# Substitutions at an antibody–toxin interface

An arginine on a helix of the target, a toxin from Alphaproteobacteria, stood out in the binding site because both chains of the starting antibody Fv reached it.

Target sequence: MIEIRFSNAAENDLAQIDTYSVSTFGNAVAADYMGGFTGAFRKLRDFPEAGRAMPALGRGIRYLSYRQHGIVYQFTGDDLLIVRIIHHAMDARRAVKQVKP

Starting design: VH: QVQLVQSGAEVKKPGASVKVSCKASGYQTIFNQYNWMRQAPGQGLEWMGWILRLRNTPKYADKFQGRVTFTLDTSISTAYMELSRLRSDDTAVYYCARMDLLNRFVEYWGQGTLVTVSS VL: DVVMTQSPLSLPVTLGQPASISCRSSQSLLTSEGKTLLHWYLQKPGQSPQLLIYKVSNRFSGVPDRFSGSGSGTDFTLKISRVEAEDVGVYYCMQTLSDTHTFGQGTKLEIK

Backbone model:
């Protein structure tokens, strides 16, 4: 089974989404939303090419939509790295360039 | 590989507090959940609660609510359990154990920390 | 809380014979994704617990195939097809469906 890794930026993105969700919608809605993220990551572990390819953002970069957000990840053979979690309106090119490998 | 190393055994008097550390090595993610269990001599495992790296709010078993505090220092990859107002029936081996929420089963266990509460 | 009930609590077994341990939950452990979050652990004398079986029937890495798990709904079973001396210890079932995780009471397996 492929091991999923998270960039520091992606972990910060998830933490910020959780904080926003709790303060805006309360604990129950936030728990449901973050639970869906864990489901999406399990889907990518089982089907790493499920996201659409986005080669303009770099080799192996793919995008999987989840509700109001997109999961930007890189799959290069055996490695699956969650690069960023972005809101649909964000500039994915800028968000990916800010990730420290 | 992932390893959980706990602080050493402690001897405490009734009414005192104890703080047990659990240092994780290896890969860690925001979905790592640190569980705390205890095991009194000759008894079974008792779940005390958990702390999740993603969320700063821990979960406590009802029995320990108000007496136990879990913290996580992410800068040194160390979880802490502090139990206050100790009594003799708190004598037990205390375990930290880690689950990844992507898997939802406890995979890694610390070696255990014996806490003895006696006058 | 989800109550986990094991039986028997004490299990003396002749070396080389089969063993069976039952675990019953007070409610279904099935997730909306179709996974059942019931796990089995072995605590050998003087050691920390170690994972044997996760999600009912999946053997963890390095666990001998003489160990098998089965069950559904609220009734679960751990089986050892041929008990060896190294299998001595206390077996626990654990559920992780609820945020409040719970263990069975434990089953102490001994060679008689």

That arginine was R42. Antibody residues are prefixed HC (heavy chain) or LC (light chain), unprefixed residues belong to the target, and numbering is sequential along each chain. All structures and binding effects were computed rather than measured, and may be mistaken. Each trial modified the reference, meaning the best design so far, and was compared with it.

## Trial 1

HC F31W, HC L102R and LC E33D were combined. HC F31 and HC L102 had both rested against F6, T38 and F41, the former also reaching L14, while LC E33 formed a salt bridge with R42. A large predicted loss followed, with no reliable binding pose. Extra bulk or charge on this mostly hydrophobic patch may have been responsible, but the effects were not separated.

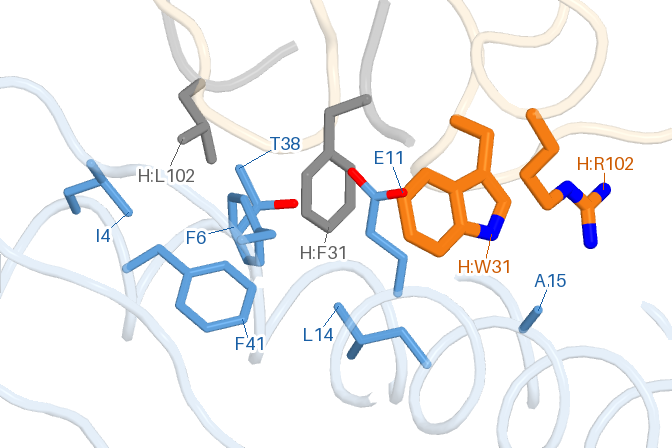
HC F31W and HC L102R near F6, T38 and F41, with old side chains gray, new ones orange and target residues blue. Dashes in these pictures mark polar contacts in a single prediction; the description keeps to bonds found in a majority of the models.

## Trial 2

HC L102V shortened the leucine lying against F6, T38 and F41. It gave a predicted gain and became the reference. The valine contacted F41 and R42. Elsewhere, HC R55 gained packing against D18 and V22 and a hydrogen bond to N27, while HC I30 lost its packing against E11. The smaller side chain may have let the antibody settle differently.

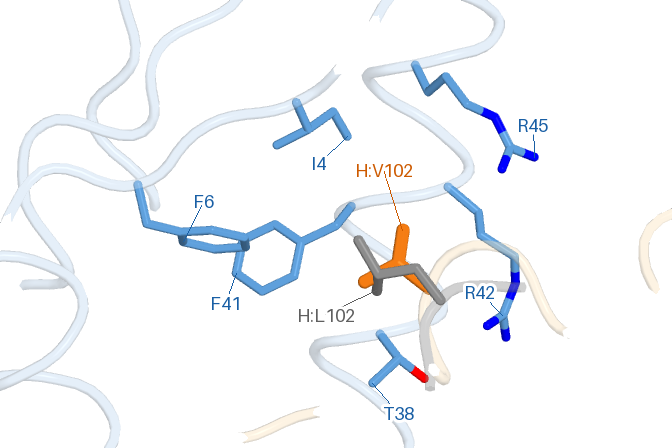
HC L102V beside F6, F41 and R42.

## Trial 3

HC F31P replaced the CDR-H1 ring nestled among F6, L14, M34, T38 and F41. The predicted loss was large, and the antibody could not be placed with confidence. Proline probably left the hydrophobic patch unfilled, and may also have distorted the loop.

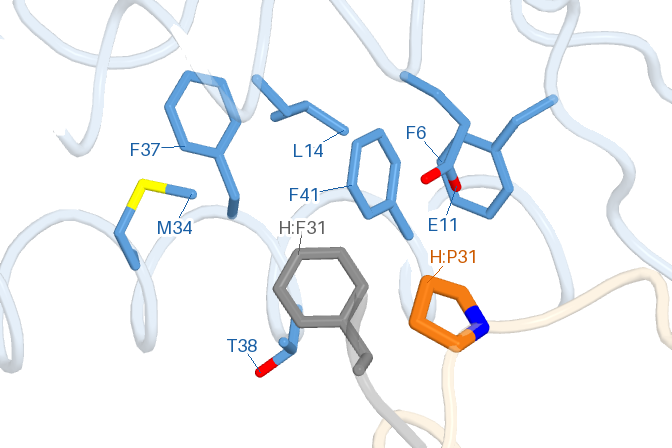
HC F31P laid onto the earlier pose, near F6, L14 and F41.

## Trial 4

HC T29H changed a CDR-H1 threonine that touched F6. A predicted gain brought it into the reference. Histidine also touched F6, while HC R55 lost its hydrogen bond to N27. The flat imidazole may have fitted the phenyl ring better than threonine did.

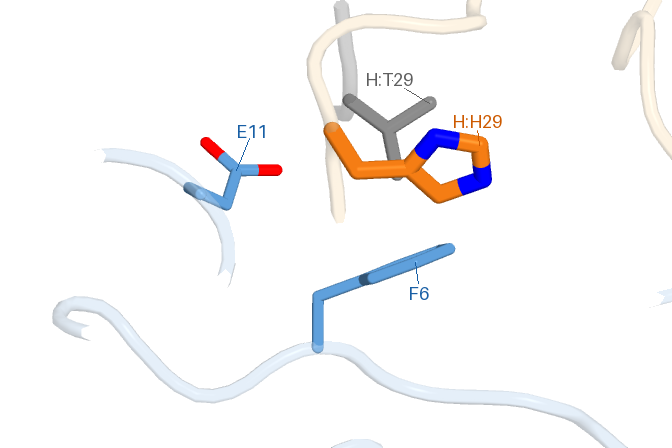
HC T29H with F6 and E11.

## Trial 5

HC I30N, HC R104E and LC T31S were introduced together. HC I30 had touched L14 and hydrogen-bonded to E11 through its own backbone, HC R104 lay near the similarly charged R42, and LC T31 had no persistent target contact. The set produced a predicted gain and was carried forward.

HC N30 kept the backbone bond and added packing and hydrogen bonds with E11, while HC E104 lay against R42 in a salt bridge. LC S31 still lacked a stable contact, and HC F31 lost M34. Better polar pairing and the replacement of repulsion by attraction were both plausible causes, although neither was isolated.

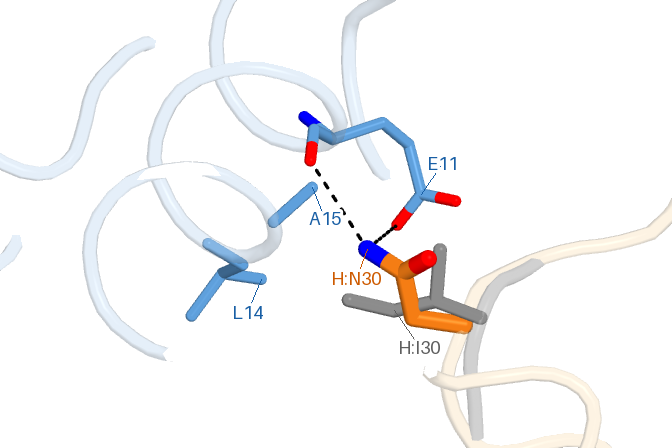
HC I30N beside E11, L14 and A15.

## Trial 6

HC F31I, HC E104Y and LC E33D altered the ring contacting F6, T38 and F41 and both glutamates paired with R42. The result was a large predicted loss, without a dependable pose. Poorer hydrophobic filling, weakened charge pairing or both could have contributed.

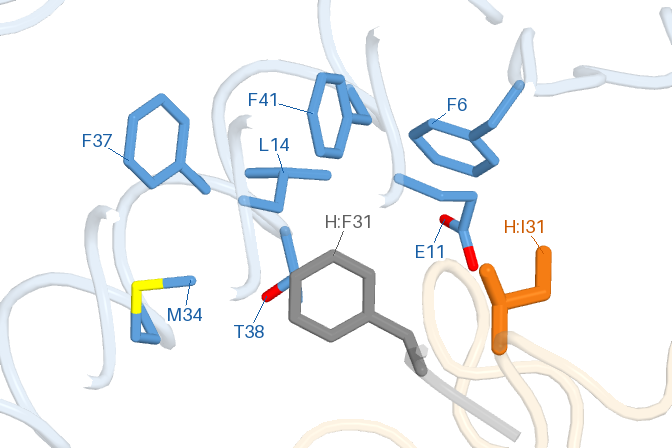
HC F31I laid onto the earlier pose, among F6, T38 and F41.

## Trial 7

HC N103Y replaced a CDR-H3 asparagine hydrogen-bonded to R45. Predicted binding was essentially unchanged, so the reference was kept. Tyrosine lay against M1 and R45 and hydrogen-bonded to the backbones of I2 and I4. These contacts may only have offset the bond given up.

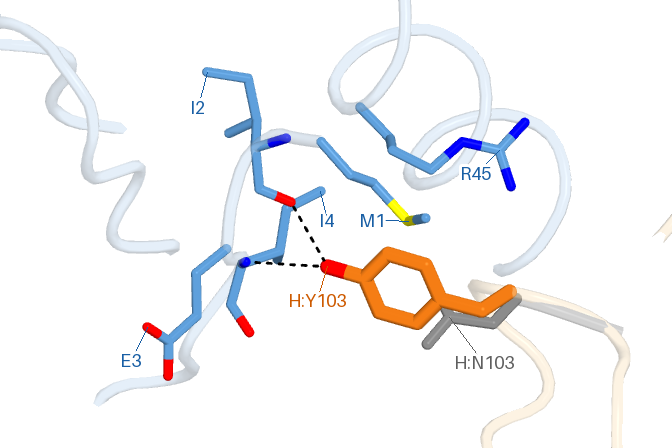
HC N103Y with M1, I2, I4 and R45.

## Trial 8

HC L54D put a carboxylate where a CDR-H2 leucine had leaned on D18 and M34. It caused a large predicted loss. The aspartate sat near D18 without the former packing, and HC N30 lost its bond to the E11 backbone. Repulsion between the acids probably compounded the loss of hydrophobic contact.

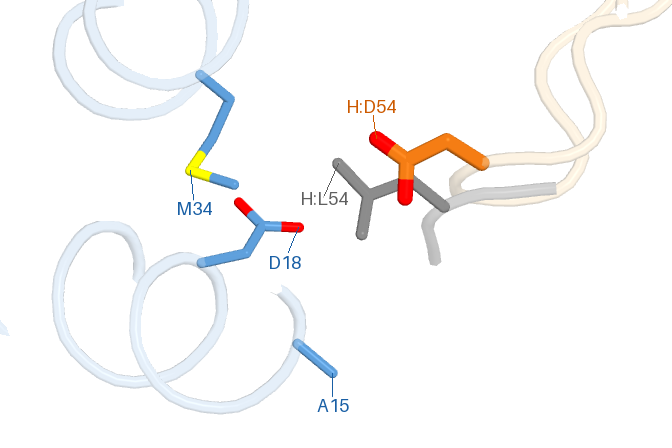
HC L54D near A15, D18 and M34.

## Trial 9

HC Y27I, HC F31L and HC L54V were tested jointly. HC Y27 had touched R5 and hydrogen-bonded to the F6 backbone; HC F31 contacted F6, T38 and F41; and HC L54 met D18 and M34. Together they brought a large predicted loss. HC I27 held no lasting contact, HC L31 touched L14 and F41, and HC V54 only grazed A15, D18 and M34. The smaller side chains probably covered the surface less well, though their individual shares were unknown.

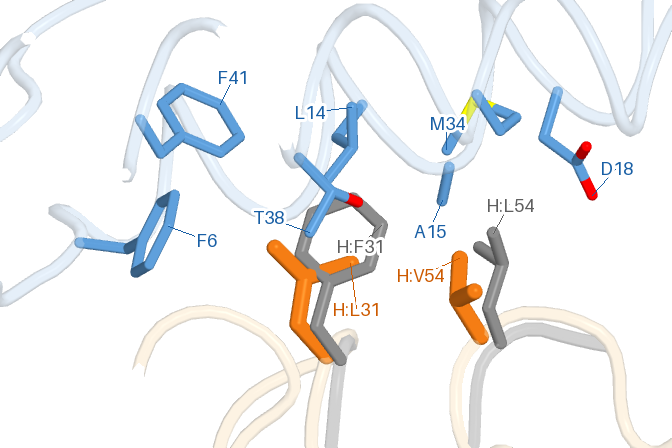
HC F31L and HC L54V with L14, D18, M34 and F41.

## Trial 10

HC E104Y, now alone, replaced the glutamate that lay against R42 in a salt bridge. A large predicted loss resulted, and no trustworthy pose emerged. This suggested that R42 favored an acidic partner here, although tyrosine's bulk may also have interfered.

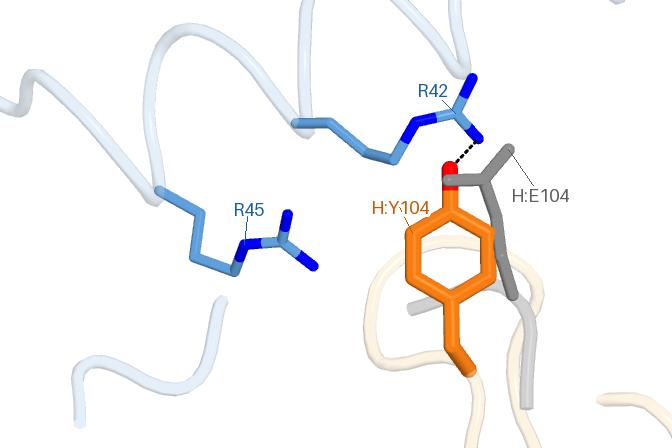
HC E104Y beside R42 and R45.

## Trial 11

HC V102E changed the valine that contacted F41 and R42 and hydrogen-bonded through its backbone to R45. The predicted loss was large, leaving the pose uncertain. Despite the nearby arginines, this side chain faced F41, where burying a charge was probably costly.

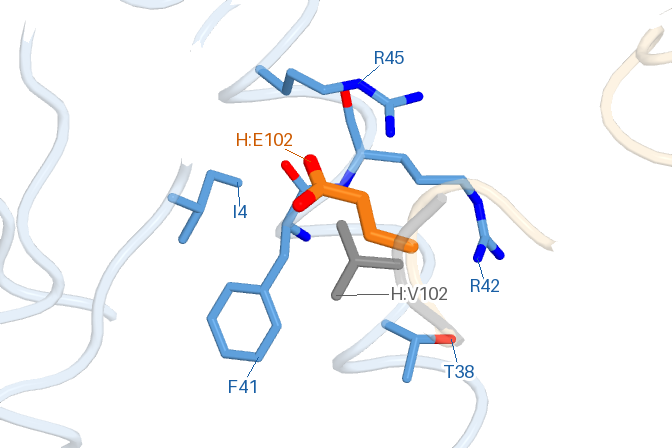
HC V102E laid onto the earlier pose, near F41, R42 and R45.

## Trial 12

HC N103D made the hydrogen-bond partner of R45 acidic. Neither a clear gain nor a clear loss was predicted, and the reference stood. Aspartate formed a salt bridge with R45, while HC F105 lost contact with M1. That loss, or the cost of stripping water from the charges, may have cancelled the benefit.

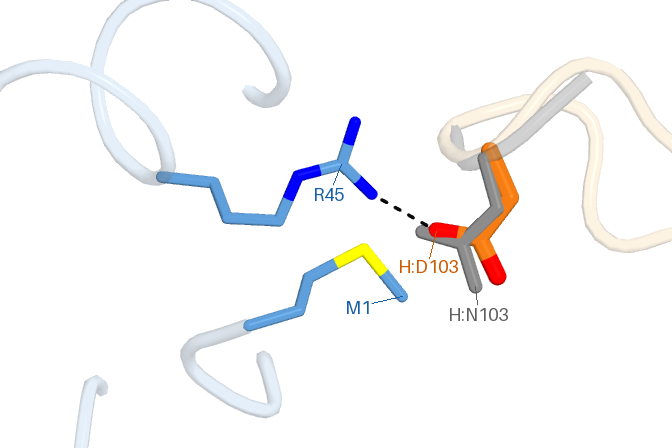
HC N103D with M1 and R45.

## Trial 13

HC R55L removed a CDR-H2 arginine that formed a salt bridge with D18 and touched V22. This led to a predicted loss. Leucine rested against A15 and D18, HC L54 gained contact with A15, and HC F105 lost M1. The new packing apparently did not compensate for the contacts given up.

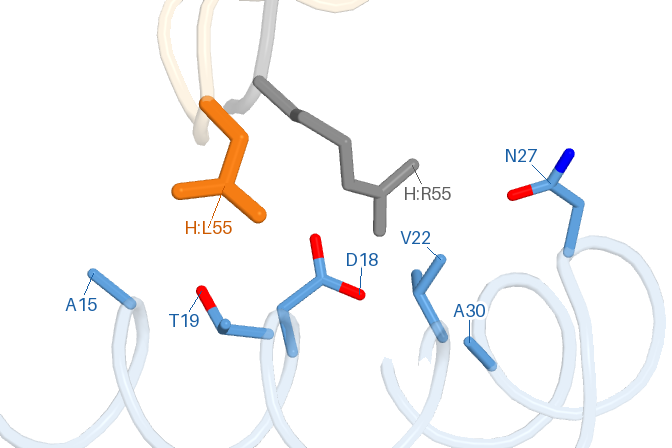
HC R55L near A15, D18 and V22.

## Trial 14

HC V102L restored the original leucine where valine touched F41 and R42. Predicted binding stayed about level, and valine was retained. Leucine contacted I4, F6, T38 and F41 and preserved the backbone bond to R45. Valine's earlier advantage may therefore have depended on residues that had since changed.

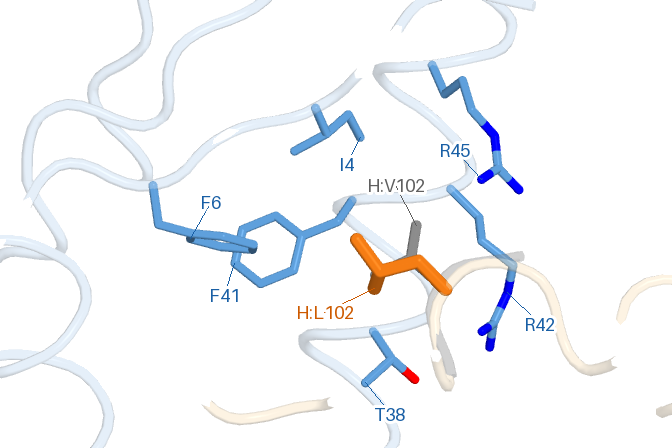
HC V102L among I4, F6, T38 and F41.

## Trial 15

HC R55K exchanged the arginine contacting D18 and V22 for another basic residue. A large loss was predicted. Lysine lay against D18 and kept the salt bridge but no longer touched V22. The contacts did not explain the size of the effect.

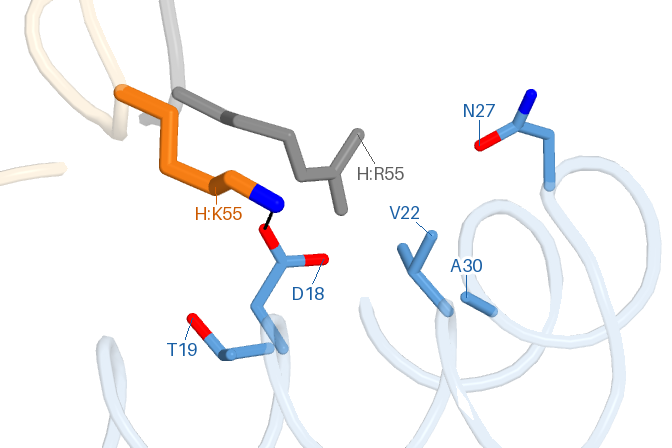
HC R55K with D18, V22 and N27.

## Trial 16

HC R55Y, HC V102W and HC E104H replaced, respectively, the arginine at D18 and V22, the valine at F41 and R42, and a glutamate paired with R42. The combination incurred a large predicted loss and could not be reliably positioned. Crowding by the rings and removal of salt bridges were possible causes that could not be separated.

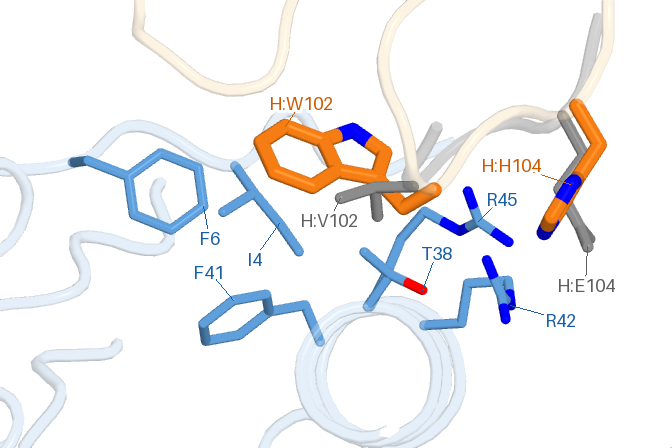
HC V102W and HC E104H laid onto the earlier pose, near F41, R42 and R45.

## Trial 17

HC R55S placed a small polar residue where arginine had paired with D18 and touched V22. There was no appreciable predicted change, and arginine was kept. Serine merely brushed D18. The salt bridge thus appeared dispensable, and the contacts left unexplained why serine fared better than leucine or lysine.

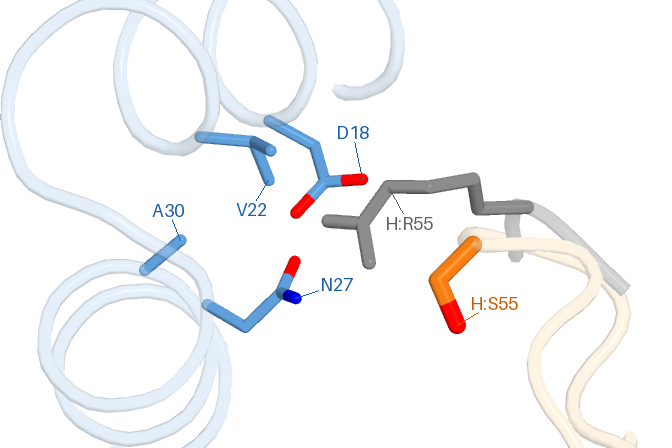
HC R55S near D18 and V22.

## Final design

The best design was the reference established in trial 5, carrying HC T29H, HC I30N, HC L102V, HC R104E and LC T31S. It showed a large predicted gain over the start, with a confidently modelled interface.

Final sequence: VH: QVQLVQSGAEVKKPGASVKVSCKASGYQHNFNQYNWMRQAPGQGLEWMGWILRLRNTPKYADKFQGRVTFTLDTSISTAYMELSRLRSDDTAVYYCARMDLVNEFVEYWGQGTLVTVSS VL: DVVMTQSPLSLPVTLGQPASISCRSSQSLLSSEGKTLLHWYLQKPGQSPQLLIYKVSNRFSGVPDRFSGSGSGTDFTLKISRVEAEDVGVYYCMQTLSDTHTFGQGTKLEIK

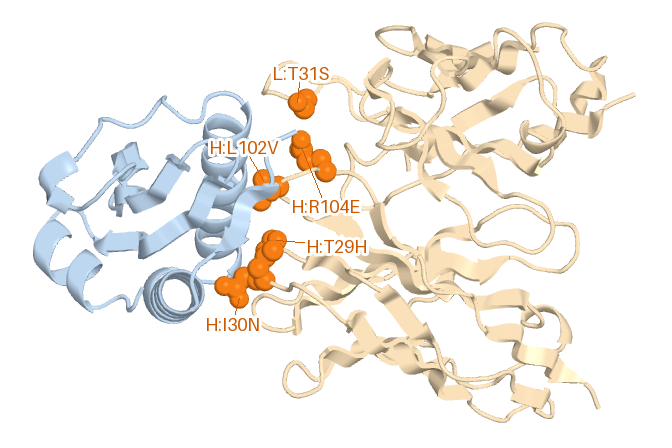
The final complex, with the target pale blue, the antibody pale orange and side chains differing from the start as orange spheres.

## What the target wanted from a binder

The predictions favored well-fitted hydrophobic side chains on the patch around F6, T38 and F41: phenylalanine at HC 31 and valine or leucine at HC 102. Nearby, they preferred histidine at HC 29 against F6 and leucine at HC 54 against D18 and M34.

Among polar contacts, they favored glutamate at HC 104 opposite R42. HC N30 at E11, HC Y27 at R5 and F6, and LC E33 at R42 also belonged to the favored interface, but were never varied alone. HC 103 accepted asparagine, aspartate or tyrosine, while HC 55 accepted arginine or serine.

The predictions argued against proline at HC 31, charge at HC 102, an acid at HC 54, tyrosine at HC 104, and lysine or leucine at HC 55. Adding contacts or conserving a charge was not by itself enough for a predicted gain.